Shaping a nanobody against Lachancea LADA_0H03136g1_1

The starting design is a nanobody that sets all three CDR loops against a largely helical patch of the Lachancea protein LADA_0H03136g1_1. Every structure and outcome here comes from computation, and none from an experiment.

Target sequence, possibly a single domain: MDTKDILLTLESIKKACSALCRQEQRRTLLSKDTRLFLESVFEKKRCPNSRERKAIADKCGLTPVQVGVWFRNRRARFVPHFT

Starting nanobody: QVKLQQSGGGLVQPGGSLRLSCAASESYYRAFDRGWYRQAPGNQRELVATIGFFGRTKYADSVKGRFTISRDNAKNTVYLQMNNLEPGDTAVYYCNLEPLKGIFDGEDYWGQGTQVTVSS

Structure prediction before any mutation:
Amino acid sequence: MDTKDILLTLESIKKACSALCRQEQRRTLLSKDTRLFLESVFEKKRCPNSRERKAIADKCGLTPVQVGVWFRNRRARFVPHFT
Amino acid sequence: QVKLQQSGGGLVQPGGSLRLSCAASESYYRAFDRGWYRQAPGNQRELVATIGFFGRTKYADSVKGRFTISRDNAKNTVYLQMNNLEPGDTAVYYCNLEPLKGIFDGEDYWGQGTQVTVSS
Repeated sequence: MDTKDILLTLESIKKACSALCRQEQRRTLLSKDTRLFLESVFEKKRCPNSRERKAIADKCGLTPVQVGVWFRNRRARFVPHFT
Repeated sequence: QVKLQQSGGGLVQPGGSLRLSCAASESYYRAFDRGWYRQAPGNQRELVATIGFFGRTKYADSVKGRFTISRDNAKNTVYLQMNNLEPGDTAVYYCNLEPLKGIFDGEDYWGQGTQVTVSS
């Protein structure tokens, strides 16, 4: 792995961290009840499909895109890192 | 397996009050719609009240103004406050969990039932 590959990898990590920060800010704007609702669904349905995201969005007053982003970010917090 | 633990109920005089409780065993069920149904001898089970996670309620006409459904999402518990009880309210009361359509498929889950008797 040369220096250029290392730098490209670091830039990818930086982009991922920036996206997580933006997603966390969006998540913190959600009401306490909305967060509790989404956490409750996440316990048993971690990766909702398109139809399920629409149903979740309708229940909690979000768009399907916002729901998708929330679940993607939540999975990132749950997935084990390399250890 | 889902466990719904009901409490409250008993014998009360007309005009009296009772409060029923129904706790669900696992946290993910707090997202489900919750309800109370009742069944008197010789009758079909009928809806009494429902409540969604965000507080939207629905009541049977026969109990409007007398019964109030509420929920505590942190405790995963739903309550039915029954005021001005009448002999016609005598029944076994069941709480339920209704899976969120389009998110969780499946049948409703039911509590064990609690007898309410209104006797003059």

Numbering runs sequentially along each chain, with no antibody scheme. CDR1 lies along the target helix from L36 to K44. In CDR2, F53 and F54 meet target F37 and its surroundings, while L100, I103 and F104 of CDR3 cover target F37, V41, K44, K45, A55, I56 and K59. Each trial makes substitutions in the template, the best nanobody so far.

Trial 1 is A31Y/D33Y/F53S/G102F. Binder A31 and F53 meet target F37, binder D33 forms a salt bridge with target K59, and G102 grazes target R51, E52 and A55. Does this variant hold on more tightly? Seemingly not; its predicted grip loosens greatly. No reliable pose emerges. Losing a ring and a salt bridge could both hurt, but their effects cannot be separated.

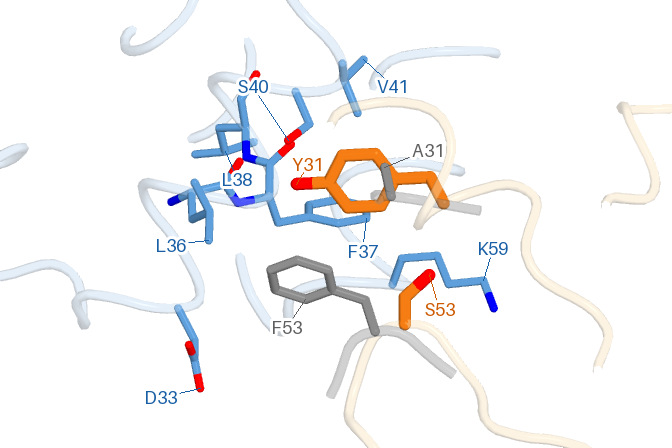
A31Y and F53S, overlaid on the template's pose near target L36, F37 and S40, with old side chains gray, new ones orange and target residues blue. The close-ups each come from a single predicted structure, whose polar contacts are dashed; the text counts only contacts that most of the models share.

Trial 2, R30S, shortens an arginine that touches target L36 and hydrogen-bonds to target S40. Is the variant a weaker or stronger partner? Apparently neither, as modelled. Serine only brushes S40, so the arginine's contacts seem dispensable.

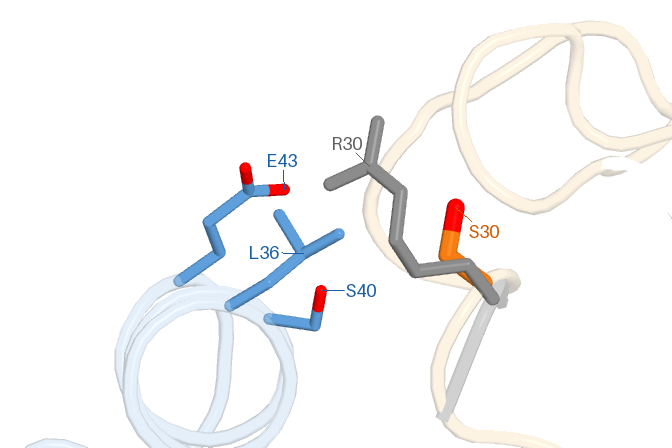
R30S beside target L36, S40 and E43.

Trial 3, F54M, replaces a ring seated among target D33, T34, F37, K59 and C60. Which way does the predicted affinity move? Downward. Methionine keeps only T34 and C60. Binder R71 and N73 gain polar contacts with target D33, but these apparently cannot replace the ring's broad packing surface.

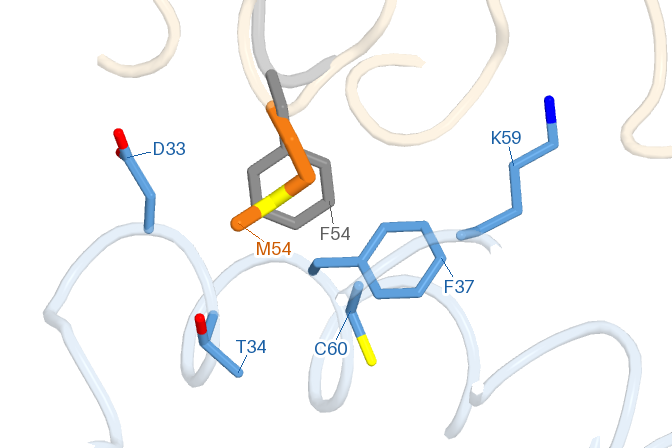
F54M among target T34, F37, K59 and C60.

Trial 4, F54T, puts a small polar residue in that same ring's place. Would you expect it to loosen the hold? Yes, the computed hold loosens sharply, and the binding mode becomes uncertain. Threonine probably fills even less of the site than methionine does.

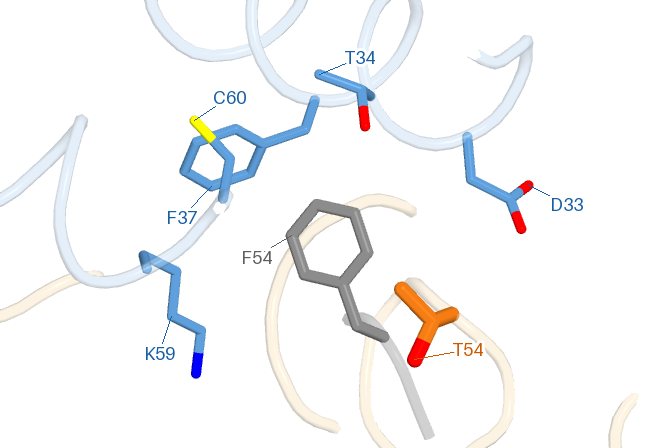
F54T with target T34, F37, K59 and C60.

Trial 5 is E26G/R30E/F53V/F104Y. Binder E26 skims target K44, R30 meets target L36 and S40, F53 covers target D33, L36 and F37, and F104 rests against target V41, K44 and K45. Does this variant grip more tightly? Seemingly not; its predicted grip is far looser. With no dependable pose, the loss cannot be traced to one substitution.

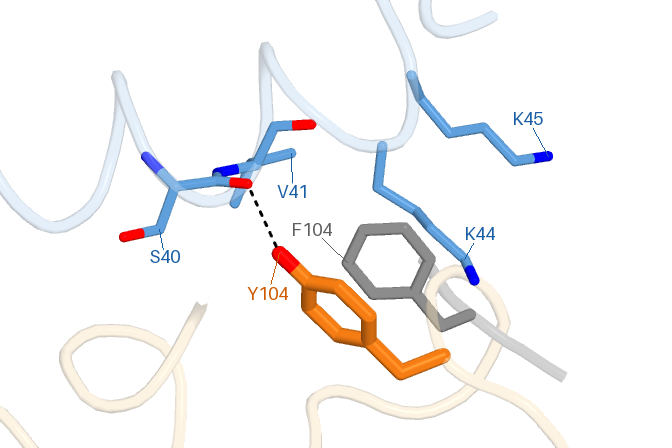
F104Y near target V41, K44 and K45.

Trial 6, Y28I, replaces a tyrosine lying across target E43 and K44. Is this a weaker or stronger partner? Weaker, the prediction suggests. Isoleucine reaches only K44, and other contacts lapse, including the backbone hydrogen bond from binder I103 to target K45. A short, branched side chain may span this surface poorly.

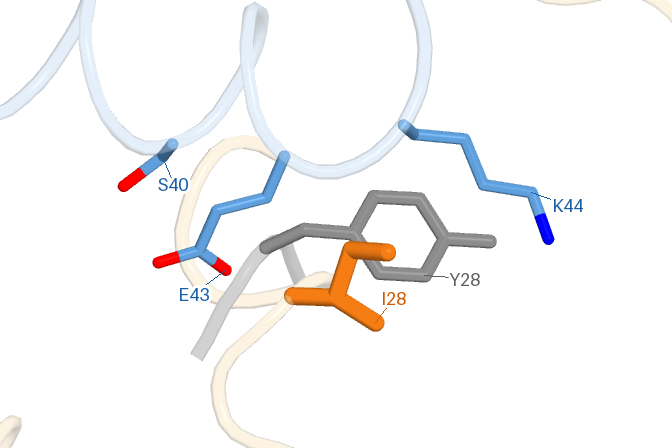
Y28I beside target E43 and K44.

Trial 7, L100F, enlarges a leucine touching target F37 and K59. Where does the computed affinity go? It stays about level. The ring adds target I56, but binder Y28 leaves target E43 and binder I103 loses its bond to target K45. The gains and losses may cancel.

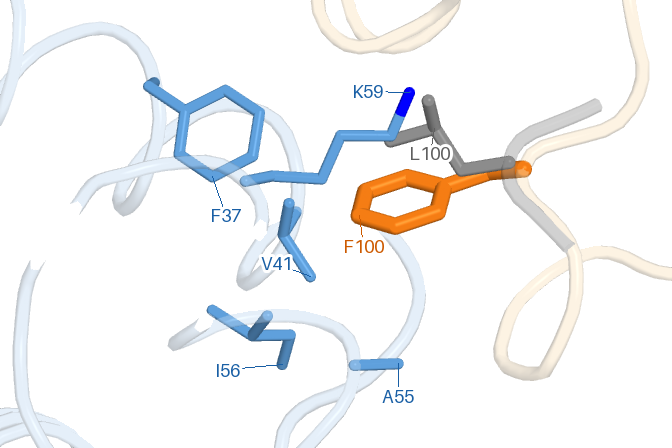
L100F near target F37, I56 and K59.

Trial 8, L100G, removes that leucine's side chain altogether. Should the hold loosen? No, the modelled hold is essentially unchanged. Glycine makes no lasting contact, binder I103 picks up target V41, and binder F104 loses target K44 and K45. The leucine's own packing appears to contribute little.

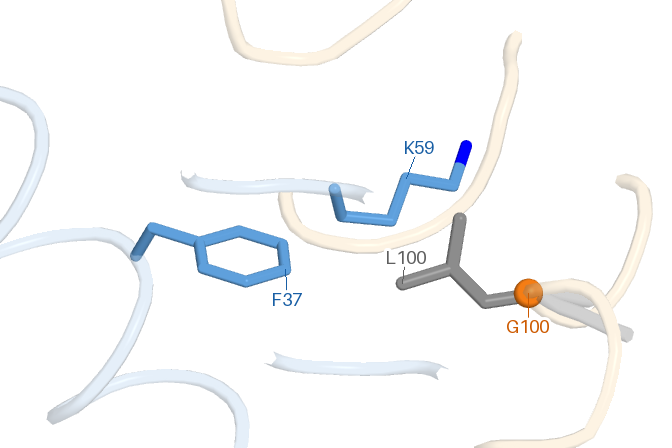
L100G facing target F37 and K59.

Trial 9, F53I, exchanges the ring over target D33, L36 and F37 for an aliphatic side chain. Does the variant hold more tightly? Seemingly not; its predicted grip is much looser. Isoleucine meets target F37 and K59, leaving D33 and L36. Hydrophobicity alone seems insufficient without the ring's reach and flat face.

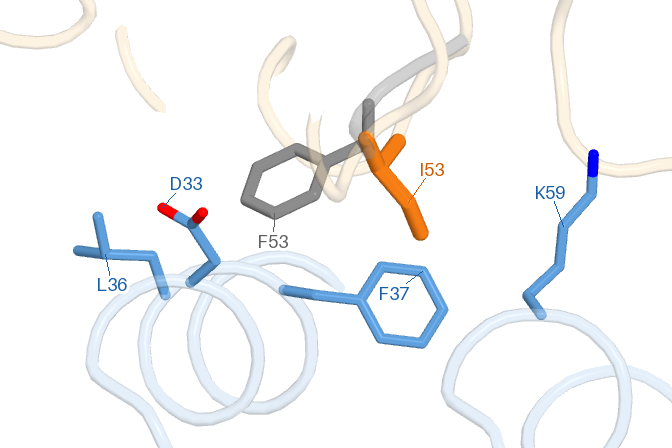
F53I among target D33, L36, F37 and K59.

Trial 10 is Y28N/F53G/G102R/I103V. Binder Y28 lies on target E43 and K44, F53 covers the target's F37 patch, G102 skims target A55, and I103 meets target K45, A55 and I56. Is the variant a weaker or stronger partner? Far weaker, by prediction, and it cannot be placed with confidence. Losing F53 is a plausible cause given trial 9, though the other substitutions may contribute.

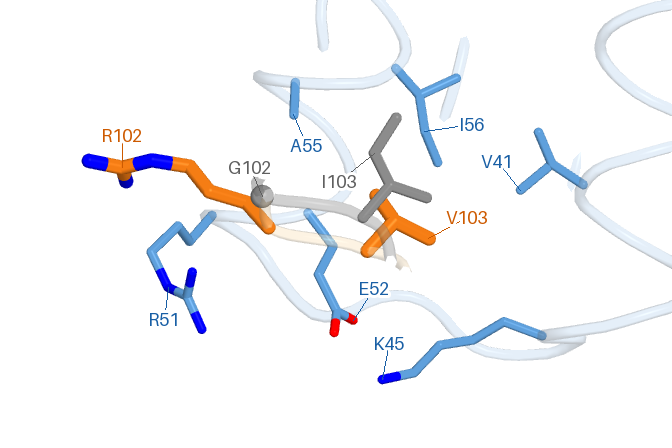
I103V and G102R near target R51, E52, A55 and I56.

Trial 11 is R30S/F32Y/R56K/E107P. Of these binder residues, only R30 steadily touches the target, at L36 and S40. Which direction does the predicted affinity take? Upward, and all four substitutions enter the template. S30 hydrogen-bonds to target S40, while the other three still make no steady contact. Binder L100 loses target K59, and binder I103 its bond to target K45. The contacts do not explain the gain, and R30S alone was neutral.

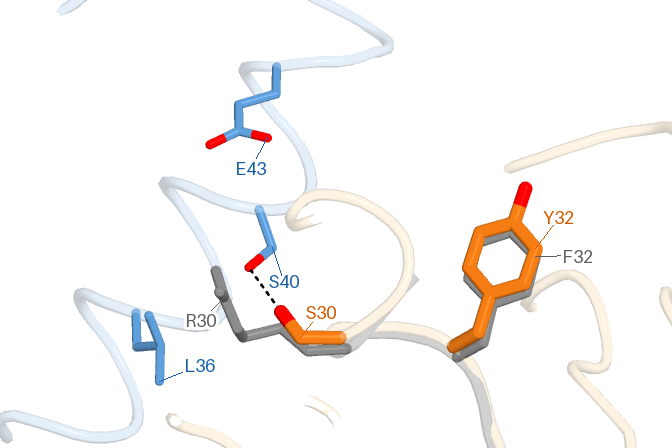
R30S and F32Y with target L36, S40 and E43.

Trial 12, Y28K, replaces a tyrosine that lies on target E43 and K44 and has a backbone hydrogen bond to E43. Would you expect a looser hold? No, the computed hold tightens, and K28 joins the template. Lysine keeps those contacts, and the backbones of binder S27, K28, S30 and A31 now bond to target S40. A long, flexible side chain may let the loop settle closer, outweighing the like charge of nearby K44.

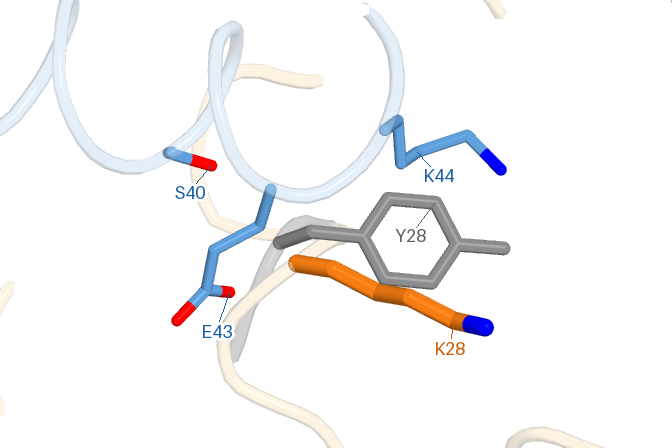
Y28K beside target S40, E43 and K44.

Trial 13, A31F, enlarges an alanine that touches target F37 and bonds through its backbone to target S40. Does this variant hold on more tightly? Seemingly not; its modelled grip loosens. The ring touches target F37, S40, V41 and K44, but binder S27 and K28 lose hydrogen bonds to that helix. The bulk probably props the loop away.

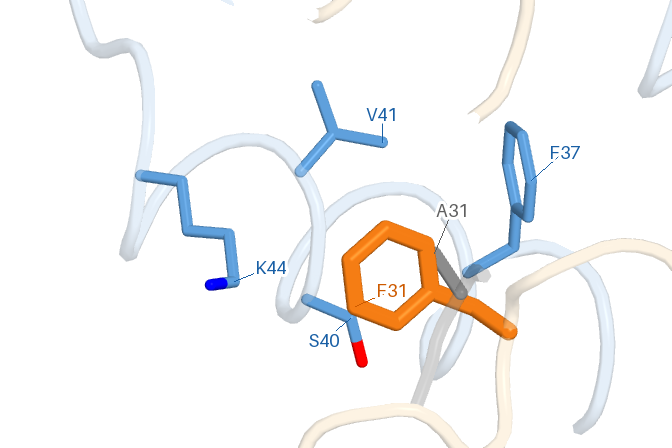
A31F against target F37, S40, V41 and K44.

Trial 14 makes L100F in the current template, where the leucine touches only target F37. Is the variant a weaker or stronger partner? Much weaker, it appears from the prediction. Phenylalanine keeps F37 and adds target K59, which does not explain the drop. The same substitution was neutral in trial 7, so its effect seems to depend on the surrounding sequence.

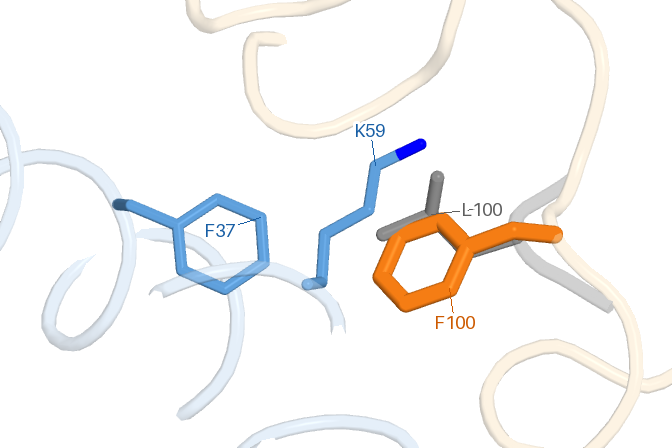
L100F beside target F37 and K59.

Trial 15, L100P, swaps that leucine on target F37 for proline. Which way does the computed affinity move? Upward, and P100 is carried forward. Proline just grazes target K59, binder I103 gains target V41, and binder S30 loses its side-chain bond to target S40. Glycine also brought I103 to V41, without benefit in the earlier template, so proline's restraint on the backbone may be what helps.

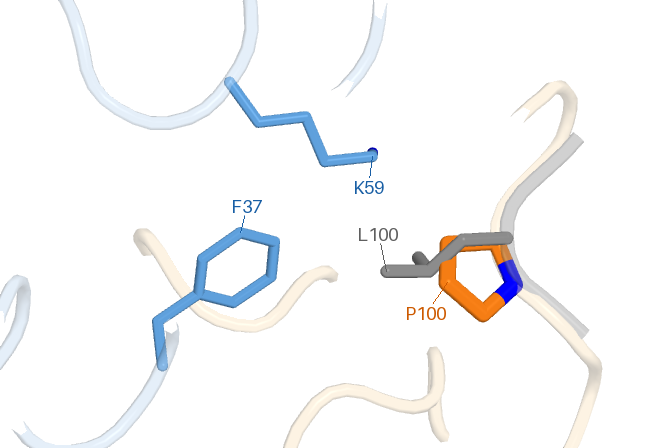
L100P beside target F37 and K59.

Trial 16 is A31W/F53A/K101L/I103R. Binder A31 and F53 share target F37, K101 brushes target A55, and I103 sits among target V41, A55, I56 and K59. Would you expect the hold to loosen? Yes, the predicted hold loosens greatly, leaving no trustworthy pose. Crowding at 31, a gap at 53 and charge at a largely nonpolar site are all possible causes.

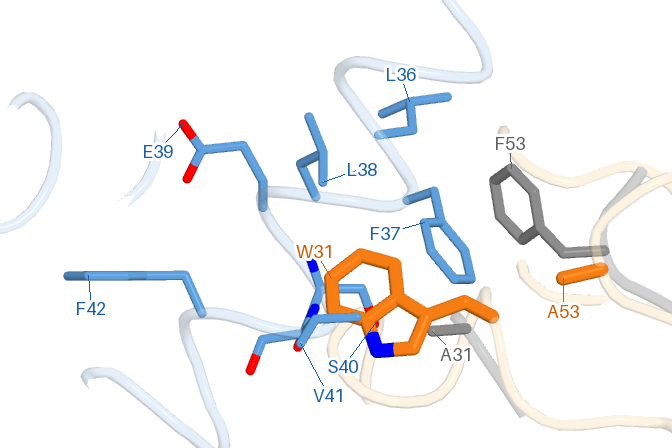
A31W and F53A, overlaid on the template's pose near target L36, F37, S40 and V41.

Trial 17, Y29R, replaces a tyrosine resting against target K44. Does the variant grip more tightly? Seemingly not; its computed grip slackens. Arginine brings positive charge near K44, and binder S27 and K28 lose hydrogen bonds to the helix. Trading aromatic packing for repulsion likely unsettles the loop.

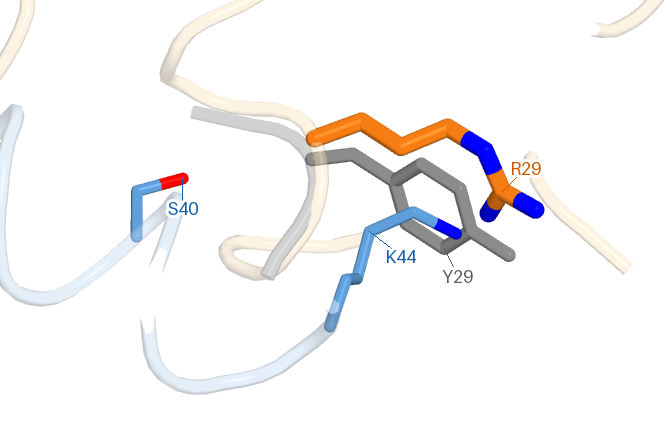
Y29R near target S40 and K44.

Trial 18 is K28N/A31W/F53Y/I103A. Binder K28 and A31 bond to target S40, F53 covers target D33, L36 and F37, and I103 bridges target V41, A55, I56 and K59. Is this a weaker or stronger partner? Far weaker, as modelled. W31 adds contacts, but N28 and binder S27 lose their hydrogen bonds, Y53 misses target L36, and A103 touches only target R51. Several of these losses may share the blame.

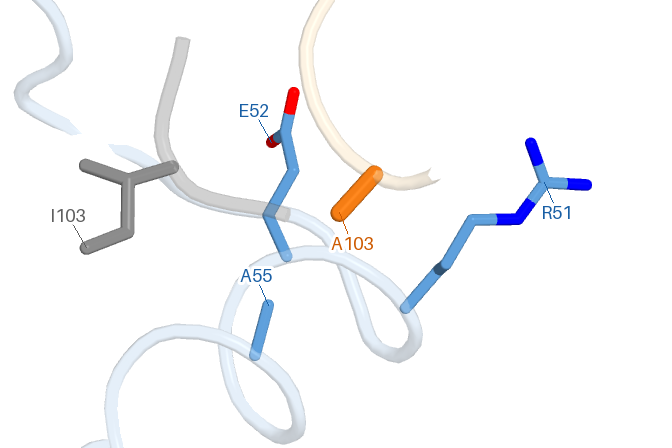
I103A near target R51, E52 and A55, with the template overlaid on the variant's pose.

Trial 19, K28W, replaces the lysine that lies along target E43 and K44 and bonds through its backbone to target S40 and E43. Should the hold loosen? Yes, it is predicted to. Tryptophan still touches E43 and K44, but the CDR1 backbone bonds to S40 disappear. Like tyrosine, this rigid ring may keep the loop from settling.

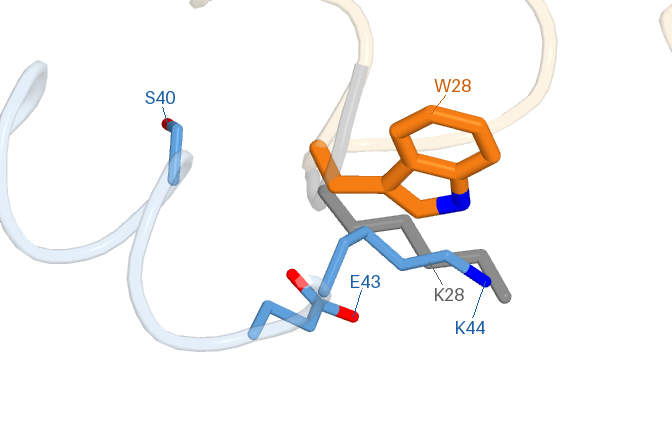
K28W beside target S40, E43 and K44.

The best design is the template from trial 15, carrying Y28K/R30S/F32Y/R56K/L100P/E107P. It is predicted to bind far better than the starting nanobody, with a confidently modelled interface.

Final nanobody: QVKLQQSGGGLVQPGGSLRLSCAASESKYSAYDRGWYRQAPGNQRELVATIGFFGKTKYADSVKGRFTISRDNAKNTVYLQMNNLEPGDTAVYYCNLEPPKGIFDGPDYWGQGTQVTVSS

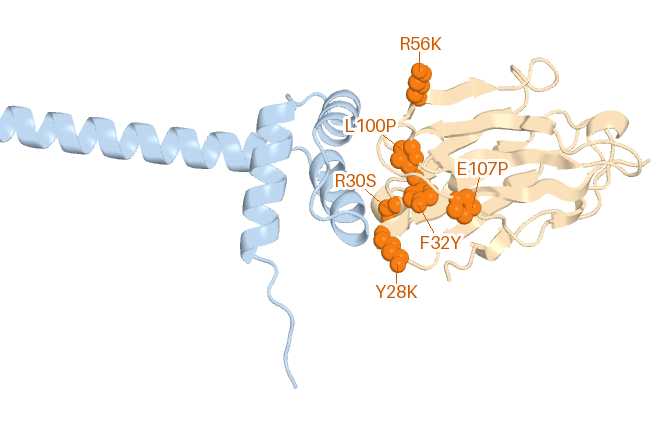
The final complex, with the target pale blue, the binder pale orange and side chains that differ from the start as orange spheres.

The predictions favor phenylalanine at binder positions 53 and 54, covering the surface around target F37. In CDR3, hydrophobic I103 and F104 cover target V41 and its neighbours, although neither is tested alone, and proline is preferred at 100, apparently for loop shape. In CDR1, the predictions favor a backbone close enough to hydrogen-bond with target S40 and E43, with flexible lysine at 28, small alanine at 31, and tyrosines at 29 and 32 against target K44. They argue against giving up either CDR2 ring, adding bulk at 31, placing isoleucine or tryptophan at 28 or arginine at 29, and using phenylalanine at 100 in the improved sequence.